Side-chain swaps in an antibody Fv modelled against Flavobacterium coproporphyrinogen III oxidase

The starting design was an antibody Fv set against a helical surface and an adjoining loop of coproporphyrinogen III oxidase from Flavobacterium, possibly a single domain of the enzyme. Nothing was measured experimentally: all structures and binding effects were computed predictions.

Target sequence: MKIRFSENELNFLKSTLFKEKINLDLTLIKEEMTNISDDFADEIRDWALEKQQVVGFDENYELTKEGKILENIIDKLCN

Starting design: VH: QVQLKESGPGLVAPSQSLSITCTVSGFSLTYALIHWVRQPPGKGLEWLGVIWHDGKTYYNSALMSRLSINRDNSKSQVFLKLNSLQTDDTAIYYCARVEKRRSRLTMYWGQGTLVTVSA VL: DIQMTQSPASLSASVGETVTITCRASENIDKHVAWYQHKQGKSPQLLVYNANKLAEGVPSRFSGSGSGTQFSLKINSLQPEDFGSYYCQHPNMKQNTFGGGTKLEIK

Predicted starting complex, target first:
């Protein structure tokens, strides 16, 4: 699987995913990722889906800045 | 599939306490908000409170002195407790989950449980 | 606390007619209004969120409008299954407020 993250998406993953998913090889997280396993992509996507429910919406159910970033990450990992 | 089911005592005497259990399946409480809503007979819907994914709670200010919401994540259960019951606490009680995916809002409701407060 | 004032309290109409239910918020809530249908013996069903967005599976004869403090739910070409009660709501993760409801009776 080949995935390209924006700088904002990459920075978000590094500042959040790294602290929460210590069992992943986080050195594989970079702007352009090629030949990543389906299992690796699935782990990040599942984390992002759960994180979206926690930080992705404000109290009026509007997307936060984090929610917009997470939505793009999820979309890129579903292909 | 997401499911919620309320289980309550049916009939309770005034001045006692009401306990209702919402049992959920198809999702983890650690990633969800669970709301409680009731409808007295012949009246409208009344929001009671919410428990957040992290266990924080917020209550209807009119009821907050008598109301508590707790949970047991390992049993997938959320509990509503209402103290000092009066007959006007008679209602159908619902638990509900709000979920957002891909910018769509989805609501999942339990079927409701009738609680009658009567001498 | 935000209050939602809904009108009318009851409404009677024939199949095929168009009806409108209104809701006024006590302060500016932008577009943060939802509309529910509630039939006796059933769970409430979300019709509209964010003032004008239809929930999944809701027929296009339902529509919502408004912003700020004034909101409406419109039902075009009423069907027999549309009878029941309707509620506006200001949905919020810390506090929710329902309107008083509108009982829609089909003639």
């Amino acid at each position: 699987m080949k995935i390209r993250f924006s700088e904002n998406e990459l920075n978000f993953l590094k500042s959040t995913l790294f602290k929460e998913k210590i069992n992943l090889d986080l050195t594989l997280i970079k702007e352009e990722m090629t030949n990543i396993s389906d299992d690796f992509a699935d782990e990040i996507r599942d984390w992002a889906l759960e994180k979206q429910q926690v930080v992705g919406f404000d109290e009026n159910y509007e997307l936060t800045k984090e929610g917009k970033i997470l939505e793009n990450i999820i979309d890129k990992l579903c292909n | 599939q997401v499911q919620l089911k309320e289980s309550g005592p049916g009939l309770v005497a005034p001045s006692q306490s009401l306990s209702i259990t919402c049992t959920v399946s198809g999702f983890s409480l650690t990633y969800a908000l669970i709301h409680w809503v009731r409808q007295p007979p012949g009246k409208g819907l009344e929001w009671l409170g919410v428990i957040w994914h992290d266990g924080k709670t917020y209550y209807n200010s009119a009821l907050m002195s008598r109301l508590s919401i707790n949970r047991d994540n390992s049993k997938s259960q959320v509990f509503l407790k209402l103290n000092s019951l009066q007959t006007d606490d008679t209602a159908i009680y619902y638990c509900a989950r709000v979920e957002k995916r891909r910018s769509r809002l989805t609501m999942y409701w339990g079927q409701g449980t009738l609680v009658t407060v009567s001498a | 606390d935000i209050q939602m004032t809904q009108s009318p309290a009851s409404l009677s109409a024939s199949v095929g007619e168009t009806v409108t239910i209104t809701c006024r918020a006590s302060e500016n809530i932008d577009k943060h209004v939802a509309w529910y249908q509630h039939k006796q013996g059933k769970s409430p069903q979300l019709l509209v969120y964010n003032a004008n967005k239809l929930a999944e599976g809701v027929p296009s004869r339902f529509s919502g409008s408004g912003s700020g403090t004034q909101f409406s739910l419109k039902i075009n070409s009423l069907q027999p299954e549309d009878f029941g009660s309707y509620y506006c709501q200001h949905p919020n993760m810390k506090q929710n407020t329902f309107g008083g409801g509108t009982k829609l009776e089909i003639k």

Numbering runs sequentially along each chain. Binder residues are marked VH or VL, and unmarked residues belong to the target.

On the helices, VH Tyr31 lay against Glu50 and Val54, VH His53 also rested on Val54, and VH Arg102 formed a salt bridge with Asp75. In the target loop, Tyr61 was surrounded by VH His35, VH Val98, VH Lys100 and VL Pro91. VL residues 92 to 94 gathered around Glu59, while VL His32 lay against Asn60 and Glu62. Each variant was compared with the baseline, the best design up to that point.

(1) VH His53Lys, in CDR-H2, was predicted to be deleterious. The histidine had packed against Val54, whereas the lysine variant could not be placed reliably on the target. A compact ring may suit this nonpolar spot better than a flexible, charged chain.

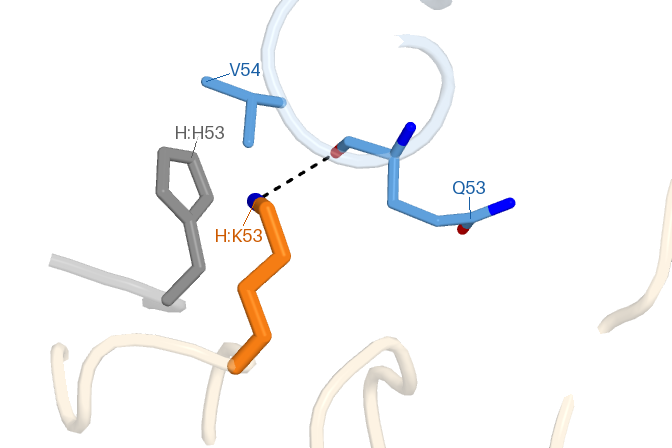
VH His53Lys near target Gln53 and Val54, with the old side chain in gray, the new one in orange and target residues in blue. In every panel, a dashed line is a polar contact in that particular model; some don't hold up in repeat predictions, and the text doesn't count them.

(2) VH Arg97Lys, in CDR-H3, left predicted binding about the same. The arginine had only grazed Gln53 and the lysine made no lasting contact, so there was apparently little to lose in this setting. The baseline was kept.

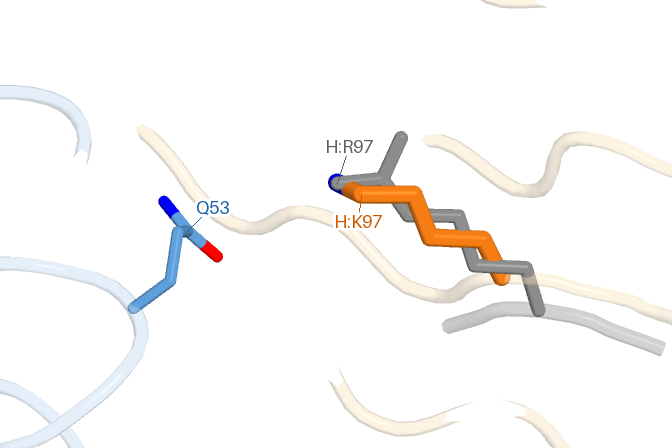
VH Arg97Lys beside target Gln53.

(3) With VH Lys100Tyr and VL Asn92Asp, predicted binding was weaker. VH Lys100 had lain against Phe57 and Tyr61 and hydrogen-bonded to Gln53 and the Tyr61 backbone. VL Asn92 had hydrogen-bonded to Asn60 and the Glu59 backbone. The variant had no dependable pose, and either a bulky ring in the lysine's place or a negative charge beside Glu59 could have been responsible.

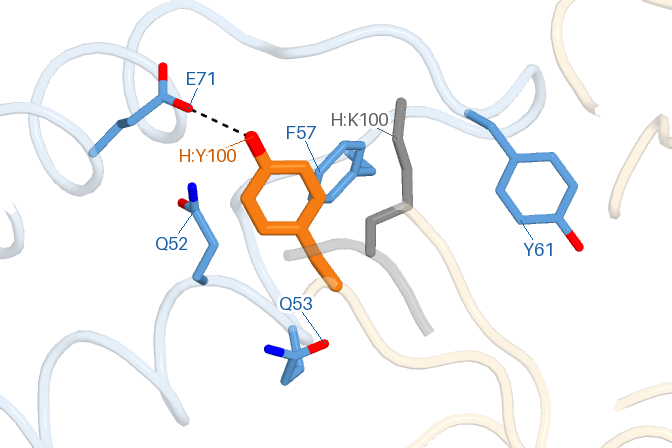
VH Lys100Tyr among target Gln53, Phe57 and Tyr61.

(4) The combination of VH Leu33Met, Arg101Phe, Ser103Gly and Leu105Ser was predicted to be neutral. VH Phe101 found a nonpolar partner in Ile74, where the arginine had made no stable contact. Faint contacts from VH Ser103 to Leu63 and VH Leu105 to Tyr61 disappeared, and VH position 33 remained disengaged. None of these swaps was carried forward.

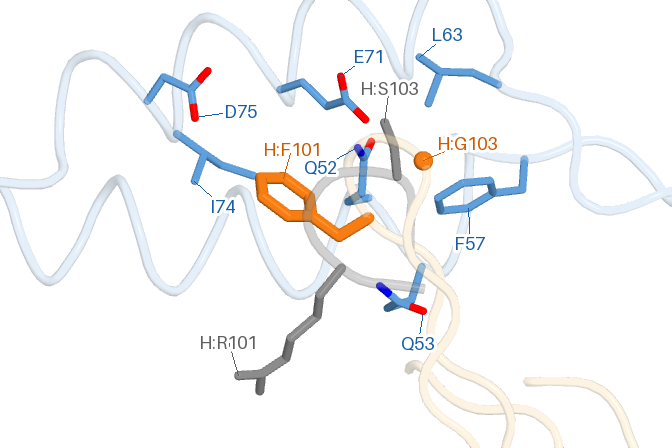
VH Arg101Phe and Ser103Gly with target residues including Leu63, Glu71, Ile74 and Asp75.

(5) The calculation disfavored VH Tyr31Gln with VH Leu33Ile, both in CDR-H1. The tyrosine had covered Glu50 and Val54, the leucine had held no contact, and the variant's placement was uncertain. Loss of the broad aromatic face was the likelier cause, although the swaps were not tested separately.

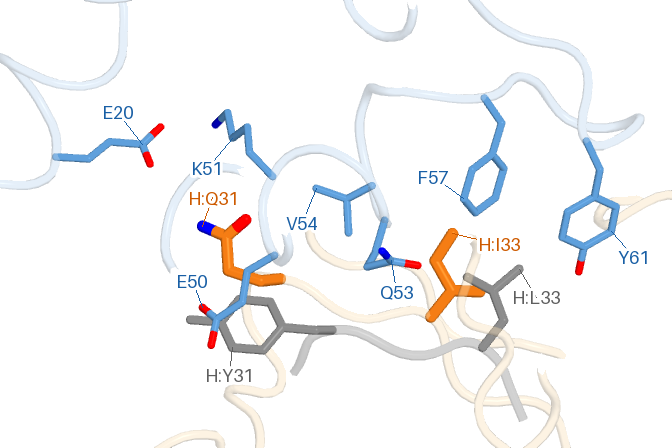
VH Tyr31Gln and Leu33Ile with target residues including Glu50, Lys51 and Val54.

(6) VH Glu99Ser, in CDR-H3, made no appreciable difference to the modelled interface. Glutamate and serine alike just brushed Gln53. Removing this negative charge was evidently not enough to help, and the starting design remained the baseline.

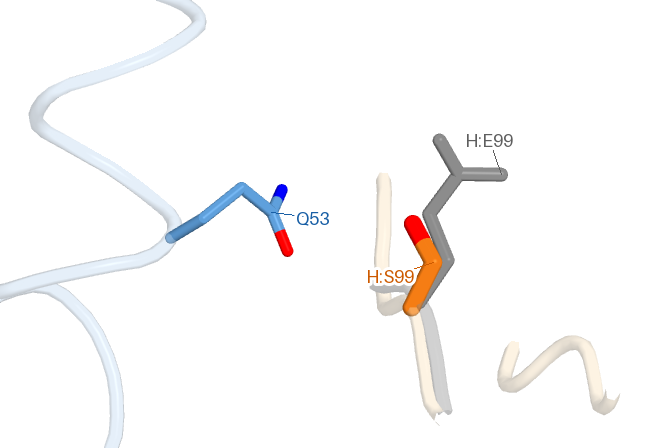
VH Glu99Ser beside target Gln53.

(7) When VH Tyr31Asp, His53Arg and Ser103Gly were combined with VL Pro91Leu, the modelled interface deteriorated. The swaps removed both rings that had rested on Val54, along with the proline against Tyr61 and the serine skimming Leu63. No trustworthy pose emerged. The result agreed with variants 1 and 5, and an aspartate near Glu50 may have added repulsion, but no single swap could be blamed.

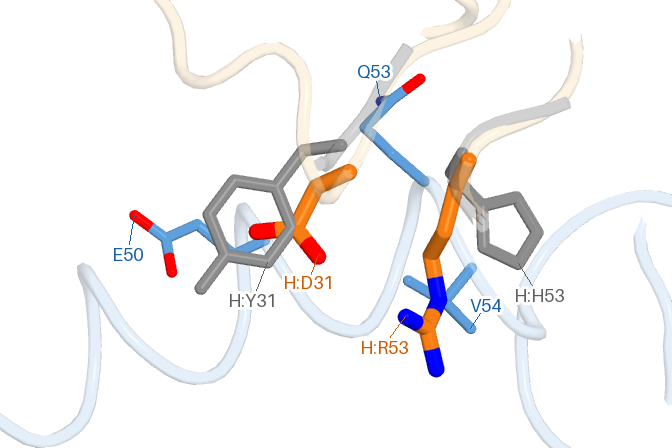
VH Tyr31Asp and His53Arg near target Glu50, Gln53 and Val54.

(8) VH Glu99Arg was predicted to be beneficial. Where the glutamate had scarcely reached Gln53, the arginine packed against it and formed a salt bridge with Glu50. VH Arg97 also gained a salt bridge with Glu50, and VH Arg102 with Glu71, while Tyr61 lost its hydrogen bond to VH His35 and its packing with VH Lys100. Since serine had been neutral here, the gain probably came from a long, positive side chain reaching the acidic helix. This variant became the baseline.

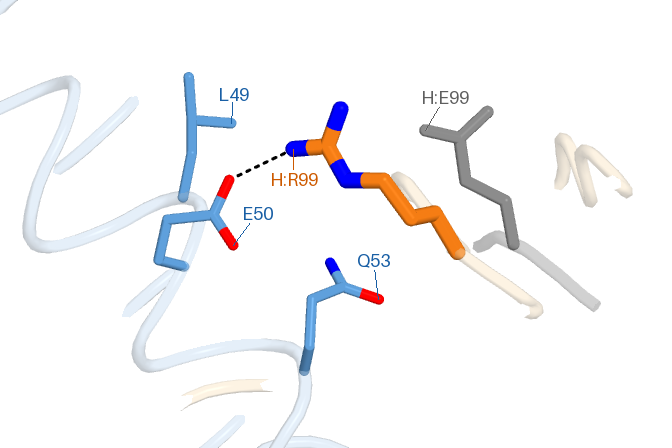
VH Glu99Arg with target Leu49, Glu50 and Gln53.

(9) VH His53Met, Arg97Lys and Lys100Tyr, together with VL His32Gln, made predicted binding much weaker. The original residues had engaged Val54, Glu50, the Gln53 to Tyr61 stretch, and Asn60 and Glu62, respectively. With so much of the interface altered, the model settled on no credible arrangement, and the individual effects could not be separated.

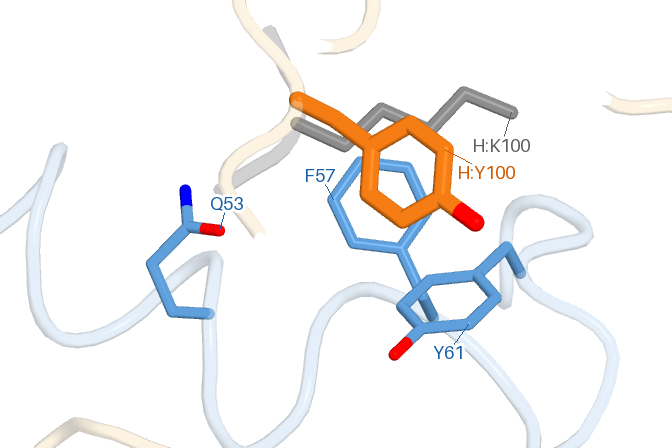
VH Lys100Tyr near target Gln53, Phe57 and Tyr61, with the variant superimposed on the earlier design's pose.

(10) VH Arg97Ile was disfavored by the calculation. Isoleucine could not replace the salt bridge to Glu50 and made no persistent target contact, although VH His35 regained its hydrogen bond to Tyr61. The neutral result of variant 2 had involved a conservative swap made before this bridge existed. With VH Arg99 present, the arginine at VH position 97 appeared to be a working part of the interface.

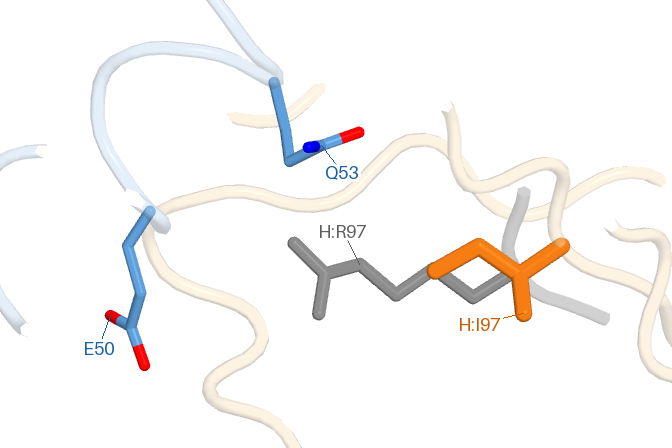
VH Arg97Ile with target Glu50 and Gln53.

(11) For VH Arg97Lys, Arg99Glu and Arg101Lys with VL Lys31Tyr, predicted binding was weaker. The salt bridges to Glu50 were lost, as were those that VH Arg101 made with Glu71 and Asp75 in the baseline. Neither new lysine held a contact, suggesting that charge alone did not reproduce arginine's reach and hydrogen bonding. VL Tyr31 exchanged a salt bridge with Glu62 for packing and a hydrogen bond, while VL His32 lost its bond to that residue. Reversal of the swap from variant 8 probably contributed to the decline.

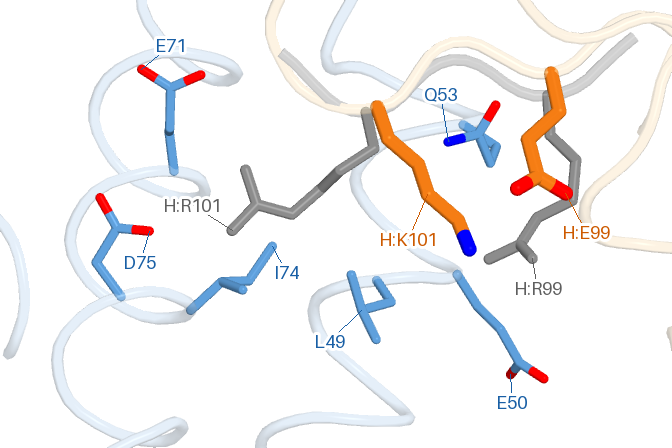
VH Arg101Lys and Arg99Glu with target residues including Glu50, Gln53, Glu71 and Asp75.

(12) With VH Leu105Ile and VL Met93Lys, the modelled interface improved. The isoleucine packed on Tyr61 as the leucine had. In CDR-L3, the lysine preserved methionine's packing along Phe57, Asp58, Glu59 and Tyr61 and its main-chain bond with Glu59, and added a hydrogen bond to the Phe57 backbone. Lysine offers a similarly long chain with a hydrogen-bond donor at its tip, which plausibly suited this acidic loop, though the swap was not isolated. Elsewhere, VH Lys100 regained Tyr61 and VH Arg101 met Leu49, while VH Val98 lost Tyr61 and VH Arg102 lost some contact with Glu71. Both swaps entered the baseline.

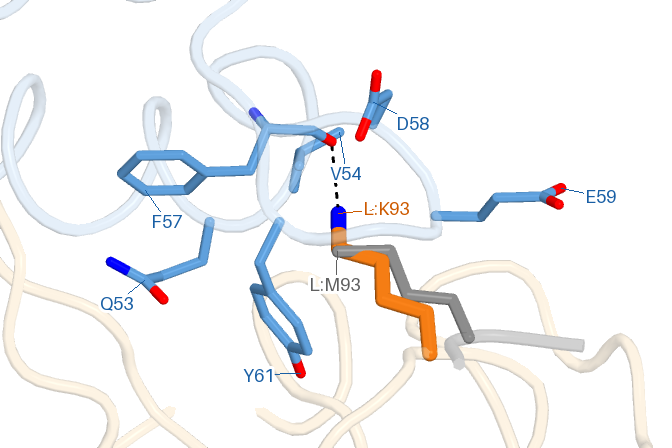
VL Met93Lys with target residues including Phe57, Asp58, Glu59 and Tyr61.

(13) VH Arg101Val and Ser103Asp, combined with VL His32Tyr and Pro91Leu, were favored by the calculation. VL Tyr32 kept the hydrogen bond to Glu62 and added packing against Asn60 and Glu62. VH Val101 retained the nonpolar contact with Leu49 but gave up a salt bridge with Asp75. Neither VH Asp103 nor VL Leu91 engaged the target consistently. VL Lys31 gained a salt bridge with Glu62, VH Val98 and VH Arg102 recovered packing on Tyr61 and Glu71, and VL Asn92 lost its bond to the Glu59 backbone. The larger ring may have helped, but credit belonged to the set, and all four swaps were carried forward.

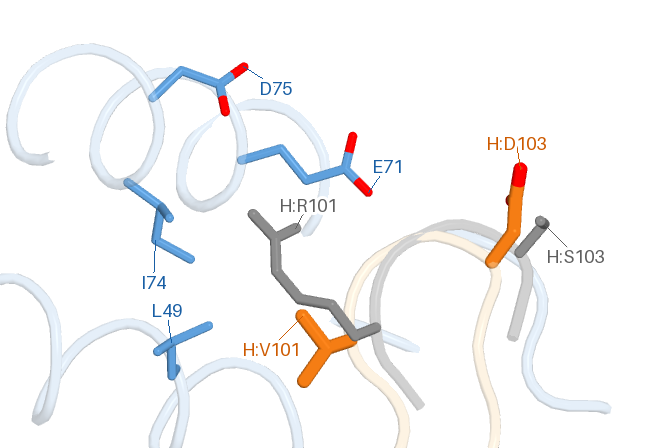
VH Arg101Val and Ser103Asp with target Leu49, Glu71, Ile74 and Asp75.

(14) VH His35Glu with VL Lys93Asp was predicted to be strongly deleterious. The histidine had been only marginally in contact with Tyr61, but the lysine had run along the target loop and hydrogen-bonded to the Gln53 and Phe57 backbones. The variant could not be positioned with confidence. A short, acidic side chain would be expected to lose those bonds and repel Asp58 and Glu59, although the added glutamate may also have mattered.

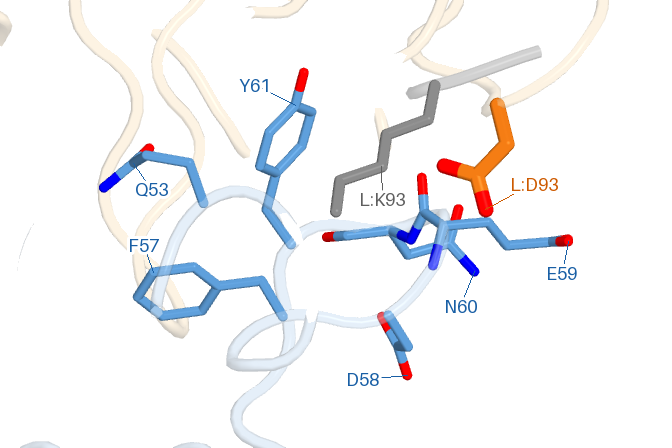
VL Lys93Asp near target Phe57, Asp58, Glu59 and Tyr61, with the variant overlaid on the earlier design's pose.

(15) After VH Lys100Val and VL Lys94Asp, the modelled interface deteriorated sharply. The valine kept its main-chain bond to Gln53 and packed on Gln52, Gln53 and Phe57, but did not reach Tyr61. The aspartate forfeited the lysine's salt bridge and packing with Glu59. The Fv shifted, bringing VH Trp52 against Glu59 and Tyr61 and restoring the VH His35 bond to Tyr61. These gains apparently did not offset the losses, which extended to the VH Arg97 bridge with Glu50 and the VH Tyr31 contacts with Glu20 and Lys51.

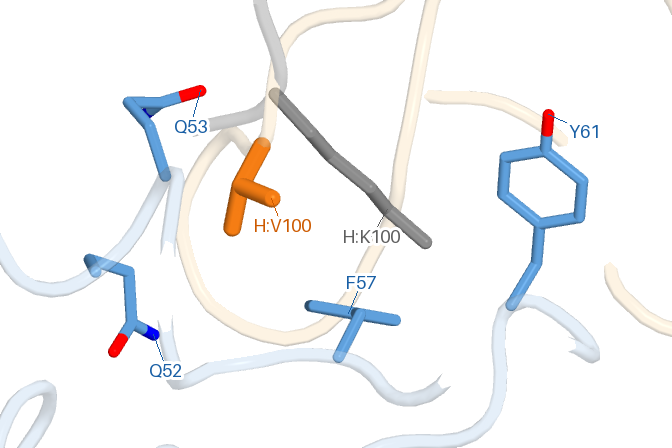
VH Lys100Val with target Gln52, Gln53, Phe57 and Tyr61.

(16) VH Lys100Asn with VH Ile105Phe gave much weaker predicted binding. The asparagine retained the contacts with Gln53 and Phe57 but, like valine, lost both the packing on Tyr61 and the bond to its backbone. The phenylalanine still packed on Tyr61. VH Val101 left Leu49, VH Arg102 lost packing on Glu71, and VL Lys93 lost its bond to the Gln53 backbone. Either the shortened side chain or the bulkier ring may have unsettled CDR-H3.

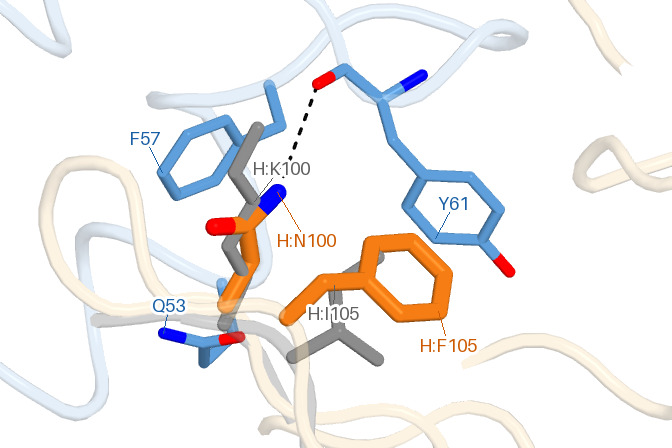
VH Lys100Asn and Ile105Phe with target Gln53, Phe57 and Tyr61.

The best design overall was variant 13, which had a confidently modelled interface and far stronger predicted binding than the start. It carried VH Glu99Arg, Arg101Val, Ser103Asp and Leu105Ile, and VL His32Tyr, Pro91Leu and Met93Lys.

Final design: VH: QVQLKESGPGLVAPSQSLSITCTVSGFSLTYALIHWVRQPPGKGLEWLGVIWHDGKTYYNSALMSRLSINRDNSKSQVFLKLNSLQTDDTAIYYCARVRKVRDRITMYWGQGTLVTVSA VL: DIQMTQSPASLSASVGETVTITCRASENIDKYVAWYQHKQGKSPQLLVYNANKLAEGVPSRFSGSGSGTQFSLKINSLQPEDFGSYYCQHLNKKQNTFGGGTKLEIK

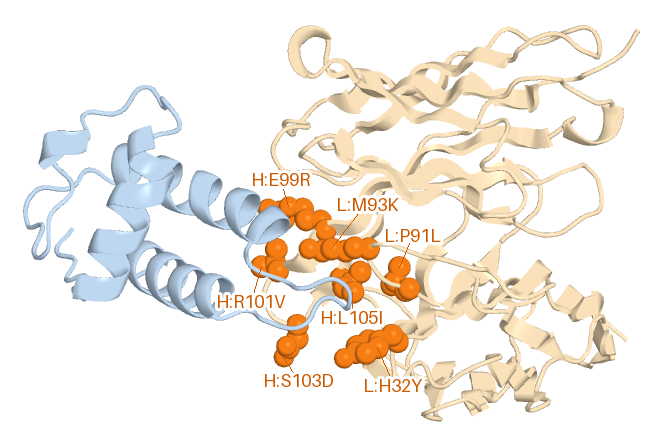
The whole final complex, with the target in pale blue, the binder in pale orange and side chains that differ from the start as orange spheres.

Against this acidic surface, the predictions favored long, positive side chains with specific partners. Arginines at VH 97 and 99, both paired with Glu50, had the most direct support. The favored design also placed VH Arg102 at Glu71 and Asp75, VL Lys94 at Glu59 and VL Lys31 at Glu62. Lysines at VH 100 and VL 93 packed along Phe57 and Tyr61 while bonding to the target backbone. Every variant that replaced VH Lys100 was disfavored, although each carried other swaps.

Around these charges, the favored design had rings at VH 31 and 53 over Val54, a tyrosine at VL 32 over Asn60 and Glu62, and aliphatic side chains at VH 98 and 105 against Tyr61 and at VH 101 against Leu49. Positive charge was not useful everywhere: lysine was disfavored at VH 53, and an aspartate was tolerated at VH 103, which made no stable contact. The predictions argued against removing the rings on Val54, shortening VH Lys100, breaking the bridges to Glu50, or placing acidic residues at VL 92 to 94, facing Glu59.